The target is the bacterial DNA polymerase III subunit beta (Pseudomonadota), possibly a single domain of it: MIFGLSDAVVASLRQVFAEFPAIDRVLIFGSRAKGHFKDGSDIDLAVLAPGLSDADFTVLWSRLDDLPLVFKLDVLHWDRLGNERLKAKVLGEGRVLFESRQSTE

The starting design is an 83-residue minibinder: SDEEAEELLKRVAEEGRKLIKENADKMPPFIVDPLYQKLDKEVARHAARFPDMSEEEQIAEVEKLFDEMVEYVEKQIEWYPLQ

In silico complex, binder last:
Amino acid sequence: MIFGLSDAVVASLRQVFAEFPAIDRVLIFGSRAKGHFKDGSDIDLAVLAPGLSDADFTVLWSRLDDLPLVFKLDVLHWDRLGNERLKAKVLGEGRVLFESRQSTE
Amino acid sequence: SDEEAEELLKRVAEEGRKLIKENADKMPPFIVDPLYQKLDKEVARHAARFPDMSEEEQIAEVEKLFDEMVEYVEKQIEWYPLQ
Repeated sequence: MIFGLSDAVVASLRQVFAEFPAIDRVLIFGSRAKGHFKDGSDIDLAVLAPGLSDADFTVLWSRLDDLPLVFKLDVLHWDRLGNERLKAKVLGEGRVLFESRQSTE
Repeated sequence: SDEEAEELLKRVAEEGRKLIKENADKMPPFIVDPLYQKLDKEVARHAARFPDMSEEEQIAEVEKLFDEMVEYVEKQIEWYPLQ
């Protein structure tokens, strides 16, 4: 169990992310990343994927919403943010939930 | 009745689409389609539970759905402020 999420929930999320080669990393941020969470806390996700098309982002969001989770997912496209302070906050408090195996090339 | 439940779901779907349309100019275009998708999925999810609910419970579920959509839209505007 990490970030207050069962191994099954984490695996389900990672399985979806693995279907999108353009994703470099996914950070979990907010209360779960900071350790200030309850069982019902939202799952706040920042998708770091500069090459992910708008259409594929829509598909990604759809796939995450289809998961049989009791938690609300908030999905943020980090590379589309225009607010540098918010981007820095997400990087500062975010924890890696998924990382592409093809990174470092 | 079943017809009343279907009308309730149709109404909240229409109000949700209006909410997104009226706020679309406050957020980047790439967010709009995911919000419409989210609305459609939430309407379907609540509809699946309606057979187990009284009319009063159905009304409360529809109000909760709309309030949650307002929260989602406001969060997108906060995350992606236009300059």

The site on the target includes a helical face bearing D54, F57, T58, W61, S62, D65 and D66, a strand from D74 to H77, and nearby K72, R80, L81, G82, N83 and L86. The binder meets the helical face with its second helix, and the strand with its third helix and closing loop. All structures and outcomes here are computed, and none has been tested in the laboratory.

If the binder carried K41N and W79R, would its binding to the target get stronger?

Prediction: Yes, it would get stronger. In helix 2, K41 hydrogen-bonds to target S62 and forms a salt bridge with D66, whereas N41 hydrogen-bonds to D65 and D66. In helix 3, W79 lies against target D74, V75, L76 and L86. R79 pairs with D74, rests against L76, L81 and L86, and makes a backbone hydrogen bond with G82, although binder K38 and K75 lose their salt bridges. Arginine plausibly suits an acid beside leucines, but neither edit is tested alone. Both are kept in the best design so far.

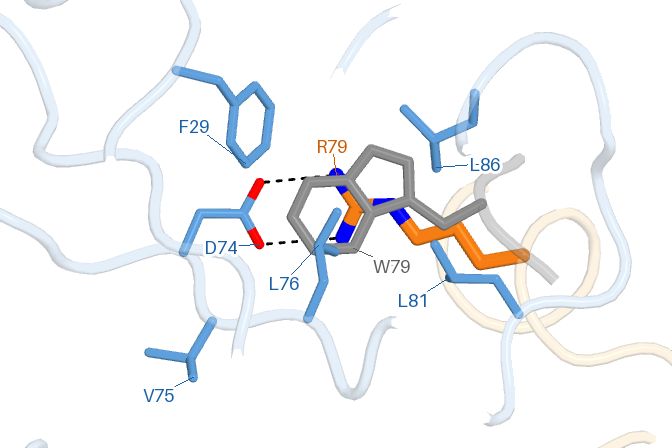
W79R near target D74, L76, L81 and L86, with the old side chain gray, the new one orange and target residues blue. Each close-up shows one of several predicted models, with close polar atoms joined by dashes; the text goes by what most predictions agree on, which may be fewer bonds.

Do P34I and Y80N compromise recognition of the target?

Prediction: Yes, recognition is compromised. In helix 2, I34 keeps proline's contacts with target T58 and W61 and adds F57. In the closing loop, Y80 hydrogen-bonds to the backbone of target H77 and lies against R80 and L81, while N80 only grazes L76 and L81. Losing the tyrosine may be the cost, though this pairing cannot establish that. The design is set aside.

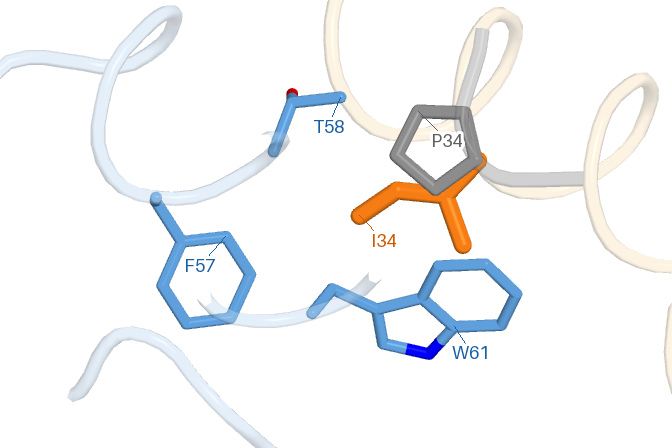
P34I beside target F57, T58 and W61.

How does Y80W alter the way the binder recognises the target?

Prediction: Recognition worsens greatly, and no reliable bound arrangement emerges. Tryptophan is aromatic too, but it is bulkier and lacks the hydroxyl, so it probably cannot reproduce tyrosine's fit among target H77, R80 and L81. Y80 stays.

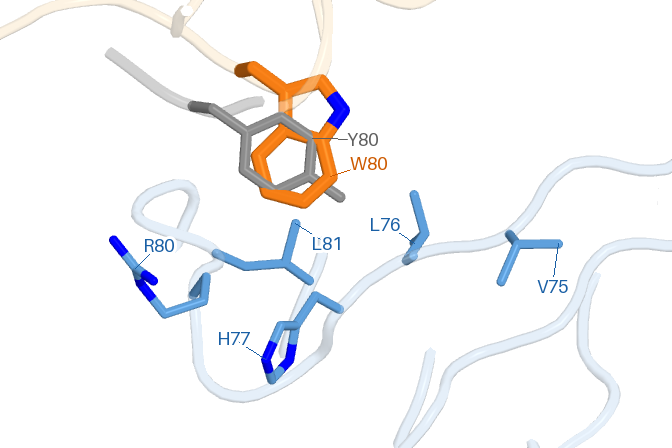
Y80W near target H77, R80 and L81.

What are F30N and N41Y likely to do to binding?

Prediction: Likely diminish it sharply, leaving the binder's placement uncertain. These helix 2 edits remove both the ring that sits against target D54, F57, H77 and R80 and the amide that bonds to D65 and D66. Either loss could be responsible, and neither edit is kept.

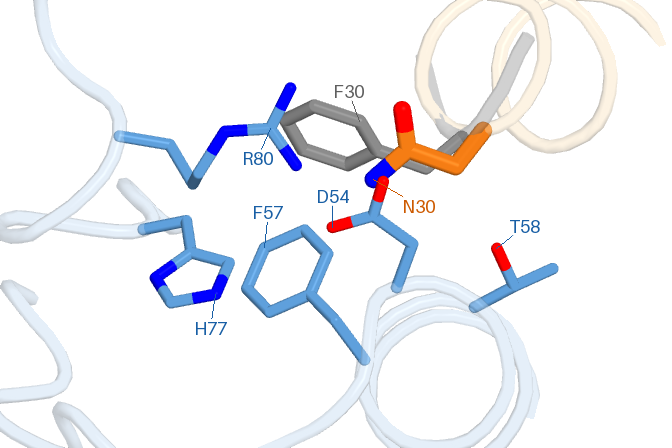
F30N overlaid on the earlier design's pose, near target D54, F57, H77 and R80.

Would I31Q tighten or loosen the grip on the target?

Prediction: Loosen it, by a lot. I31, in helix 2, has no consistent target contact, and Q31 merely brushes F57. Binder P34 loses touch with target T58, and Q37 loses its hydrogen bond to S62. Isoleucine may help position this helix, an indirect role that a polar side chain fills poorly. I31 stays.

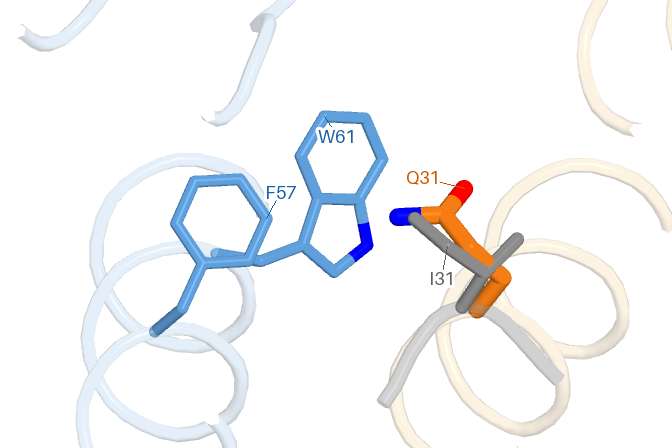
I31Q near target F57 and W61.

Are E78H and P81Y together affinity-enhancing, affinity-reducing or affinity-neutral?

Prediction: Strongly affinity-reducing, with no dependable model of the complex. Beforehand, E78 in helix 3 only skims target N83, and P81 in the closing loop rests on G82. Trading a compact, rigid proline for tyrosine could disturb the loop that holds binder Y80, but the histidine may also contribute. Both edits are dropped.

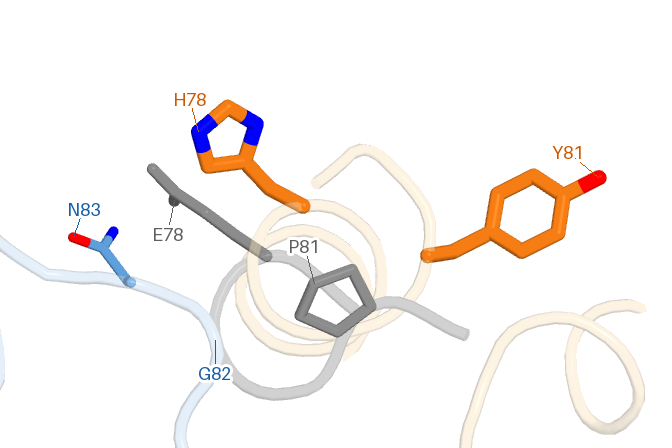
P81Y and E78H overlaid on the earlier design's pose, near target G82 and N83.

If the binder carried N41R and Y80F, would its binding get stronger?

Prediction: No, it would weaken greatly, and the binder finds no clear position. Phenylalanine lacks the hydroxyl that could bond to the backbone of target H77, and arginine is much longer than the asparagine serving D65 and D66. The two effects cannot be separated, and neither edit is kept.

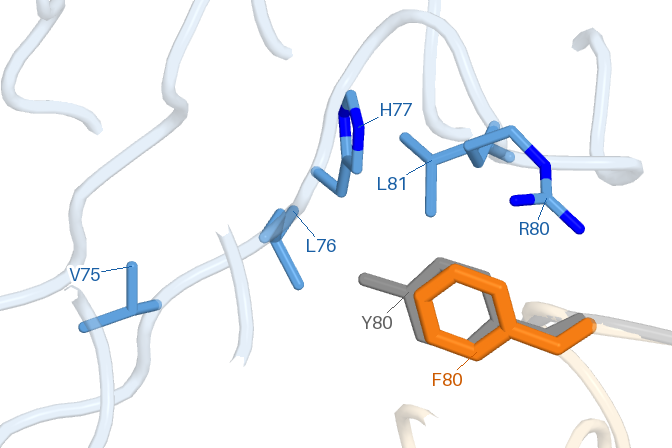
Y80F overlaid on the earlier design's pose, near target H77, R80 and L81.

Do E42F and Y80R compromise recognition of the target?

Prediction: Yes, severely, and the complex cannot be modelled with confidence. E42F removes helix 2's salt bridge with target K72. Y80R gives up the aromatic ring and would bring a positive charge near the target's own R80. Either could hurt, and both are discarded.

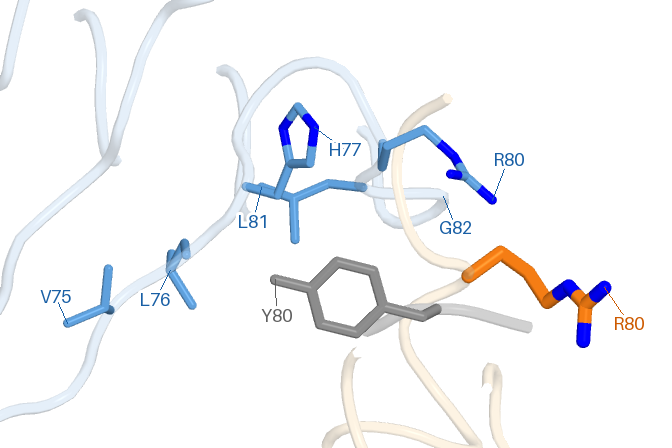
Y80R overlaid on the earlier design's pose, near target H77, R80 and L81.

How does F30Y alter the way the binder recognises the target?

Prediction: Recognition worsens. Y30 still meets target D54 and R80 but loses phenylalanine's contacts with F57 and H77. The added hydroxyl seems to keep the ring from settling against these aromatic neighbours, so F30 stays.

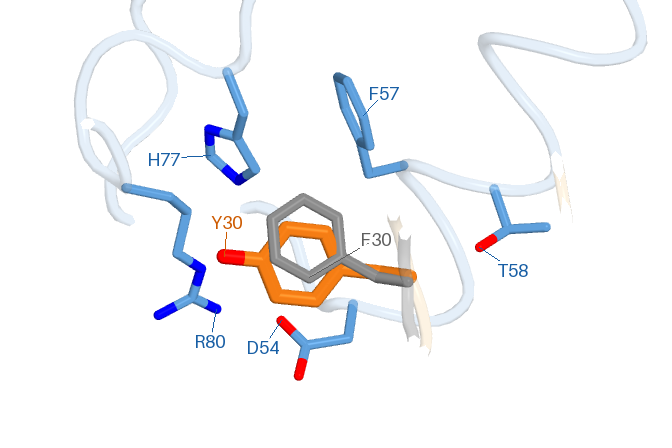
F30Y among target D54, F57, H77 and R80.

What's Q37M likely to do to binding?

Prediction: Likely little or nothing. In helix 2, Q37 hydrogen-bonds to target S62, whereas M37 leans against W61 and S62. The new nonpolar contact may roughly offset the lost bond. The edit is not carried forward.

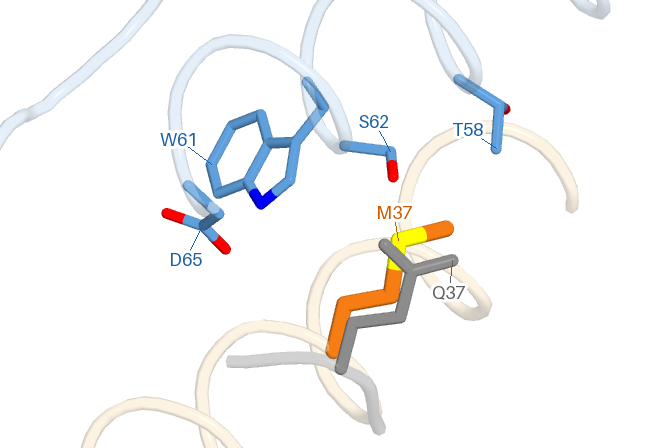
Q37M beside target W61 and S62.

Would P28L tighten or loosen the grip on the target?

Prediction: Tighten it. In the loop before helix 2, proline and leucine alike make only glancing contact with target R80. Binder K75 regains its salt bridge with target D74, while Q37 loses its bond to S62 and P81 its contact with G82. These shifts do not clearly explain the gain. P28L joins the best design so far.

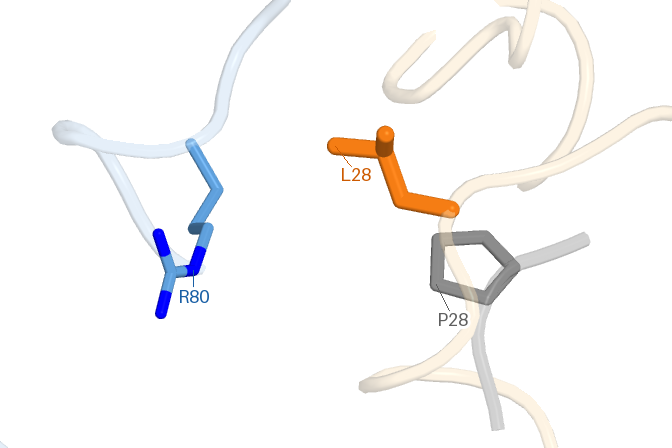
P28L near target R80.

Is I77V affinity-enhancing, affinity-reducing or affinity-neutral?

Prediction: About affinity-neutral. Neither side chain at this helix 3 position keeps in contact with the target, and the binder apparently tolerates losing one carbon here. The edit is not adopted.

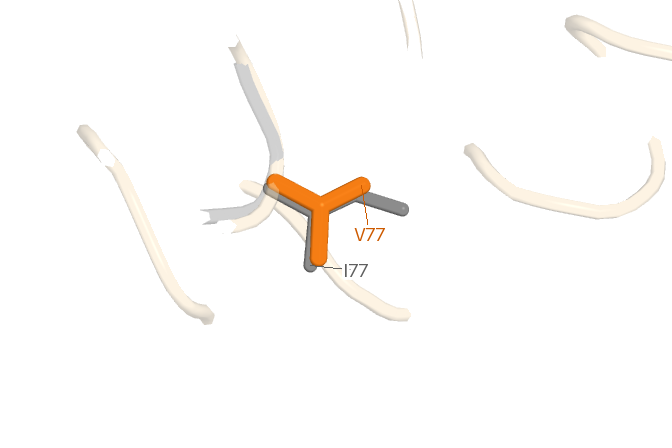
I77V, with no target residue close enough to be drawn.

If the binder carried F30Q, would its binding get stronger?

Prediction: No, it would weaken greatly, with no trustworthy bound structure. A flexible, polar glutamine presumably cannot replace the flat nonpolar ring between target D54, F57, H77 and R80. With no second edit involved, the loss traces to position 30, and F30 stays.

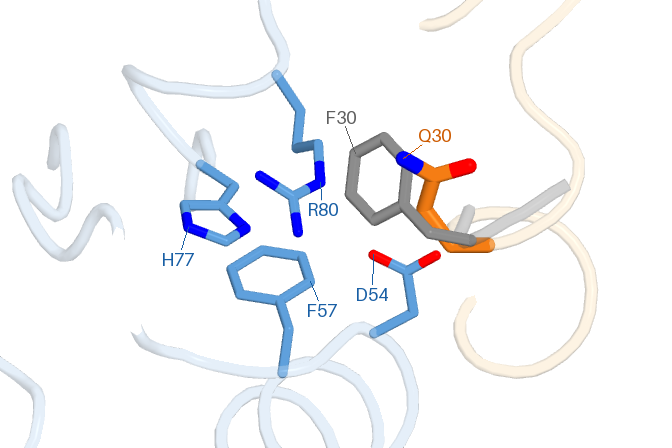
F30Q near target D54, F57, H77 and R80.

Does P34I on its own compromise recognition of the target?

Prediction: No, recognition improves greatly. In this background, P34 and I34 both touch target F57, T58 and W61. Isoleucine may fill that largely nonpolar patch better, and removing proline may steady helix 2. Binder R45 gains a hydrogen bond to the backbone of target D65, R79 gains contact with L86 and P81 returns to G82, while N41 sits less closely against D65 and K75 loses its salt bridge.

P34I is kept in the best design so far. The result points to Y80N as the liability in their earlier pairing, although that design also lacked P28L.

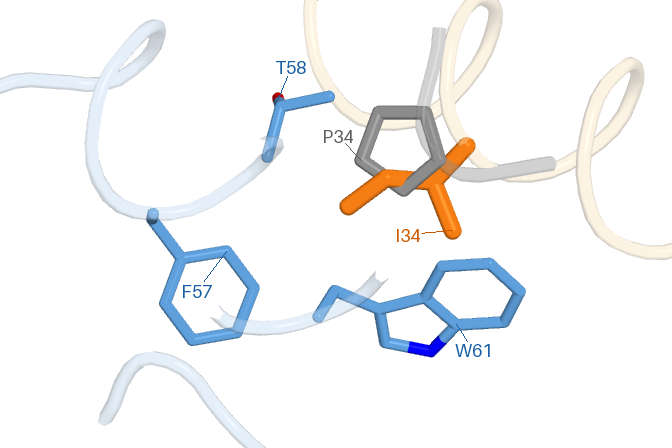
P34I beside target F57, T58 and W61.

How do F30M and Y80K alter the way the binder recognises the target?

Prediction: Recognition worsens drastically, and the binding mode is unresolved. Both rings that flank target H77 and R80 give way to flexible chains, and lysine would add positive charge near that arginine. Each edit's share is unknown, and neither is kept.

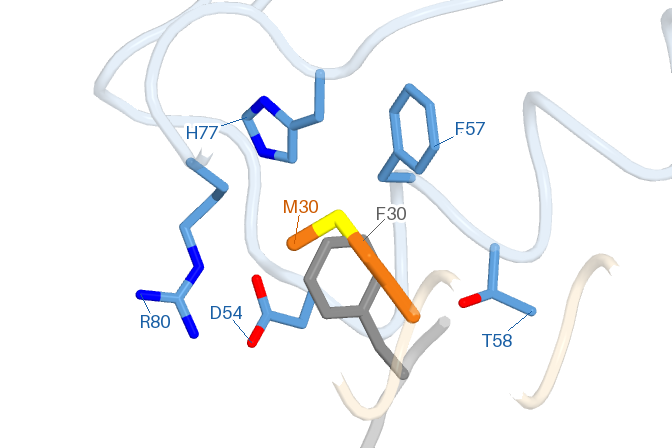
F30M overlaid on the earlier design's pose, near target D54, F57, H77 and R80.

What's E78Q likely to do to binding?

Prediction: Likely very little. Glutamate and glutamine both just skim target N83, so the charge seems unimportant here. Binder L28 loses contact with target R80, and R79 with L81, at no evident cost. E78 stays.

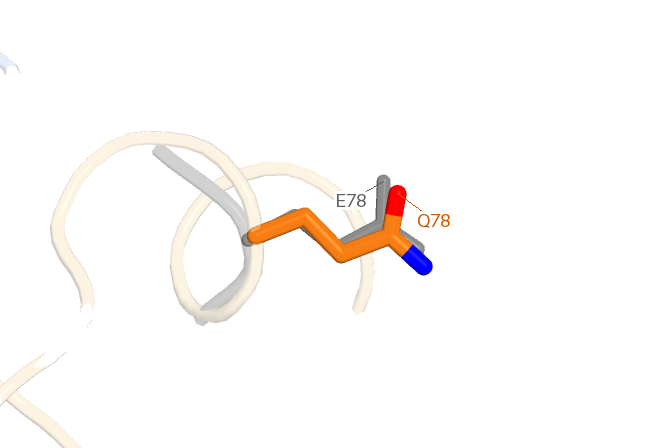
E78Q, with no target residue near enough to appear.

Would F30T tighten or loosen the grip on the target?

Prediction: Loosen it considerably. T30 touches target D54 and hydrogen-bonds to its backbone and to T58, but gives up F57, H77 and R80, while binder R79 loses L81. The new bonds apparently cannot make up for the ring's broad contact, and the edit is dropped.

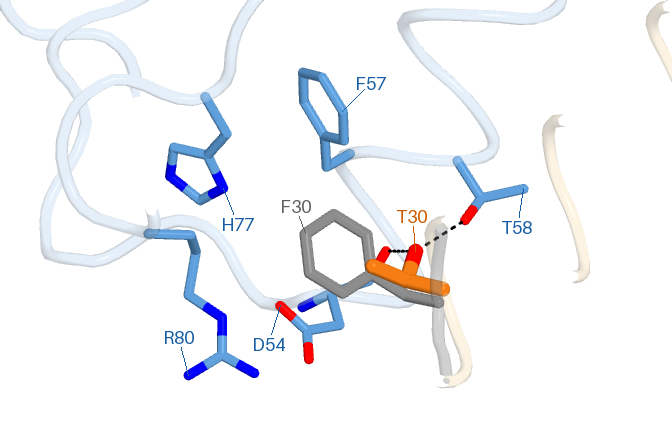
F30T near target D54, F57, T58, H77 and R80.

The best design overall carries P28L, P34I, K41N and W79R, and is predicted to bind far better than the start, with a confidently modelled interface: SDEEAEELLKRVAEEGRKLIKENADKMLPFIVDILYQKLDNEVARHAARFPDMSEEEQIAEVEKLFDEMVEYVEKQIERYPLQ

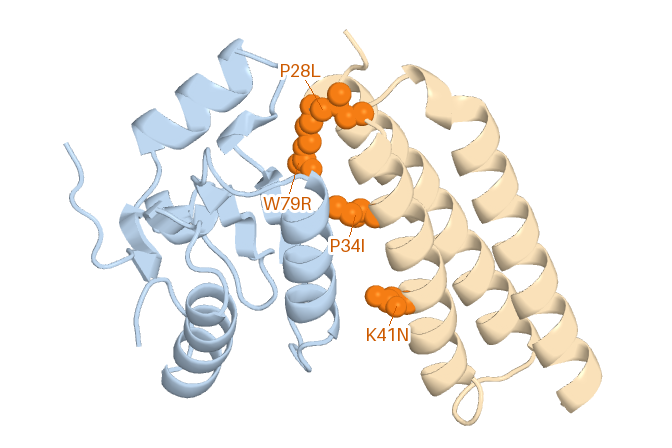
The final complex, with the target pale blue, the binder pale orange and side chains that differ from the start as orange spheres.

What does this target want from a binder?

The predictions favor two aromatic anchors: phenylalanine at binder position 30, against target D54, F57, H77 and R80, and tyrosine at 80, bonded to the backbone of target H77 and resting against R80 and L81. Every design that changes either fares worse, even with a different aromatic ring, though several also carry a second edit. Isoleucine is favored over proline at 34, facing target F57, T58 and W61, and leucine over proline at 28, for less clear reasons.

Around these, the target's acids take polar partners, with binder N41 and R45 meeting D65 and R79 reaching D74 across a patch of leucines. The support for N41 and R79 is for the pair together. Binder E68 supplies a salt bridge to target K72.

Binder positions 37, 77 and 78 tolerate the modest changes tried. The predictions argue against replacing either anchor, putting polar glutamine at 31 despite its lack of steady contact, and making the combined E78H and P81Y change around the start of the closing loop.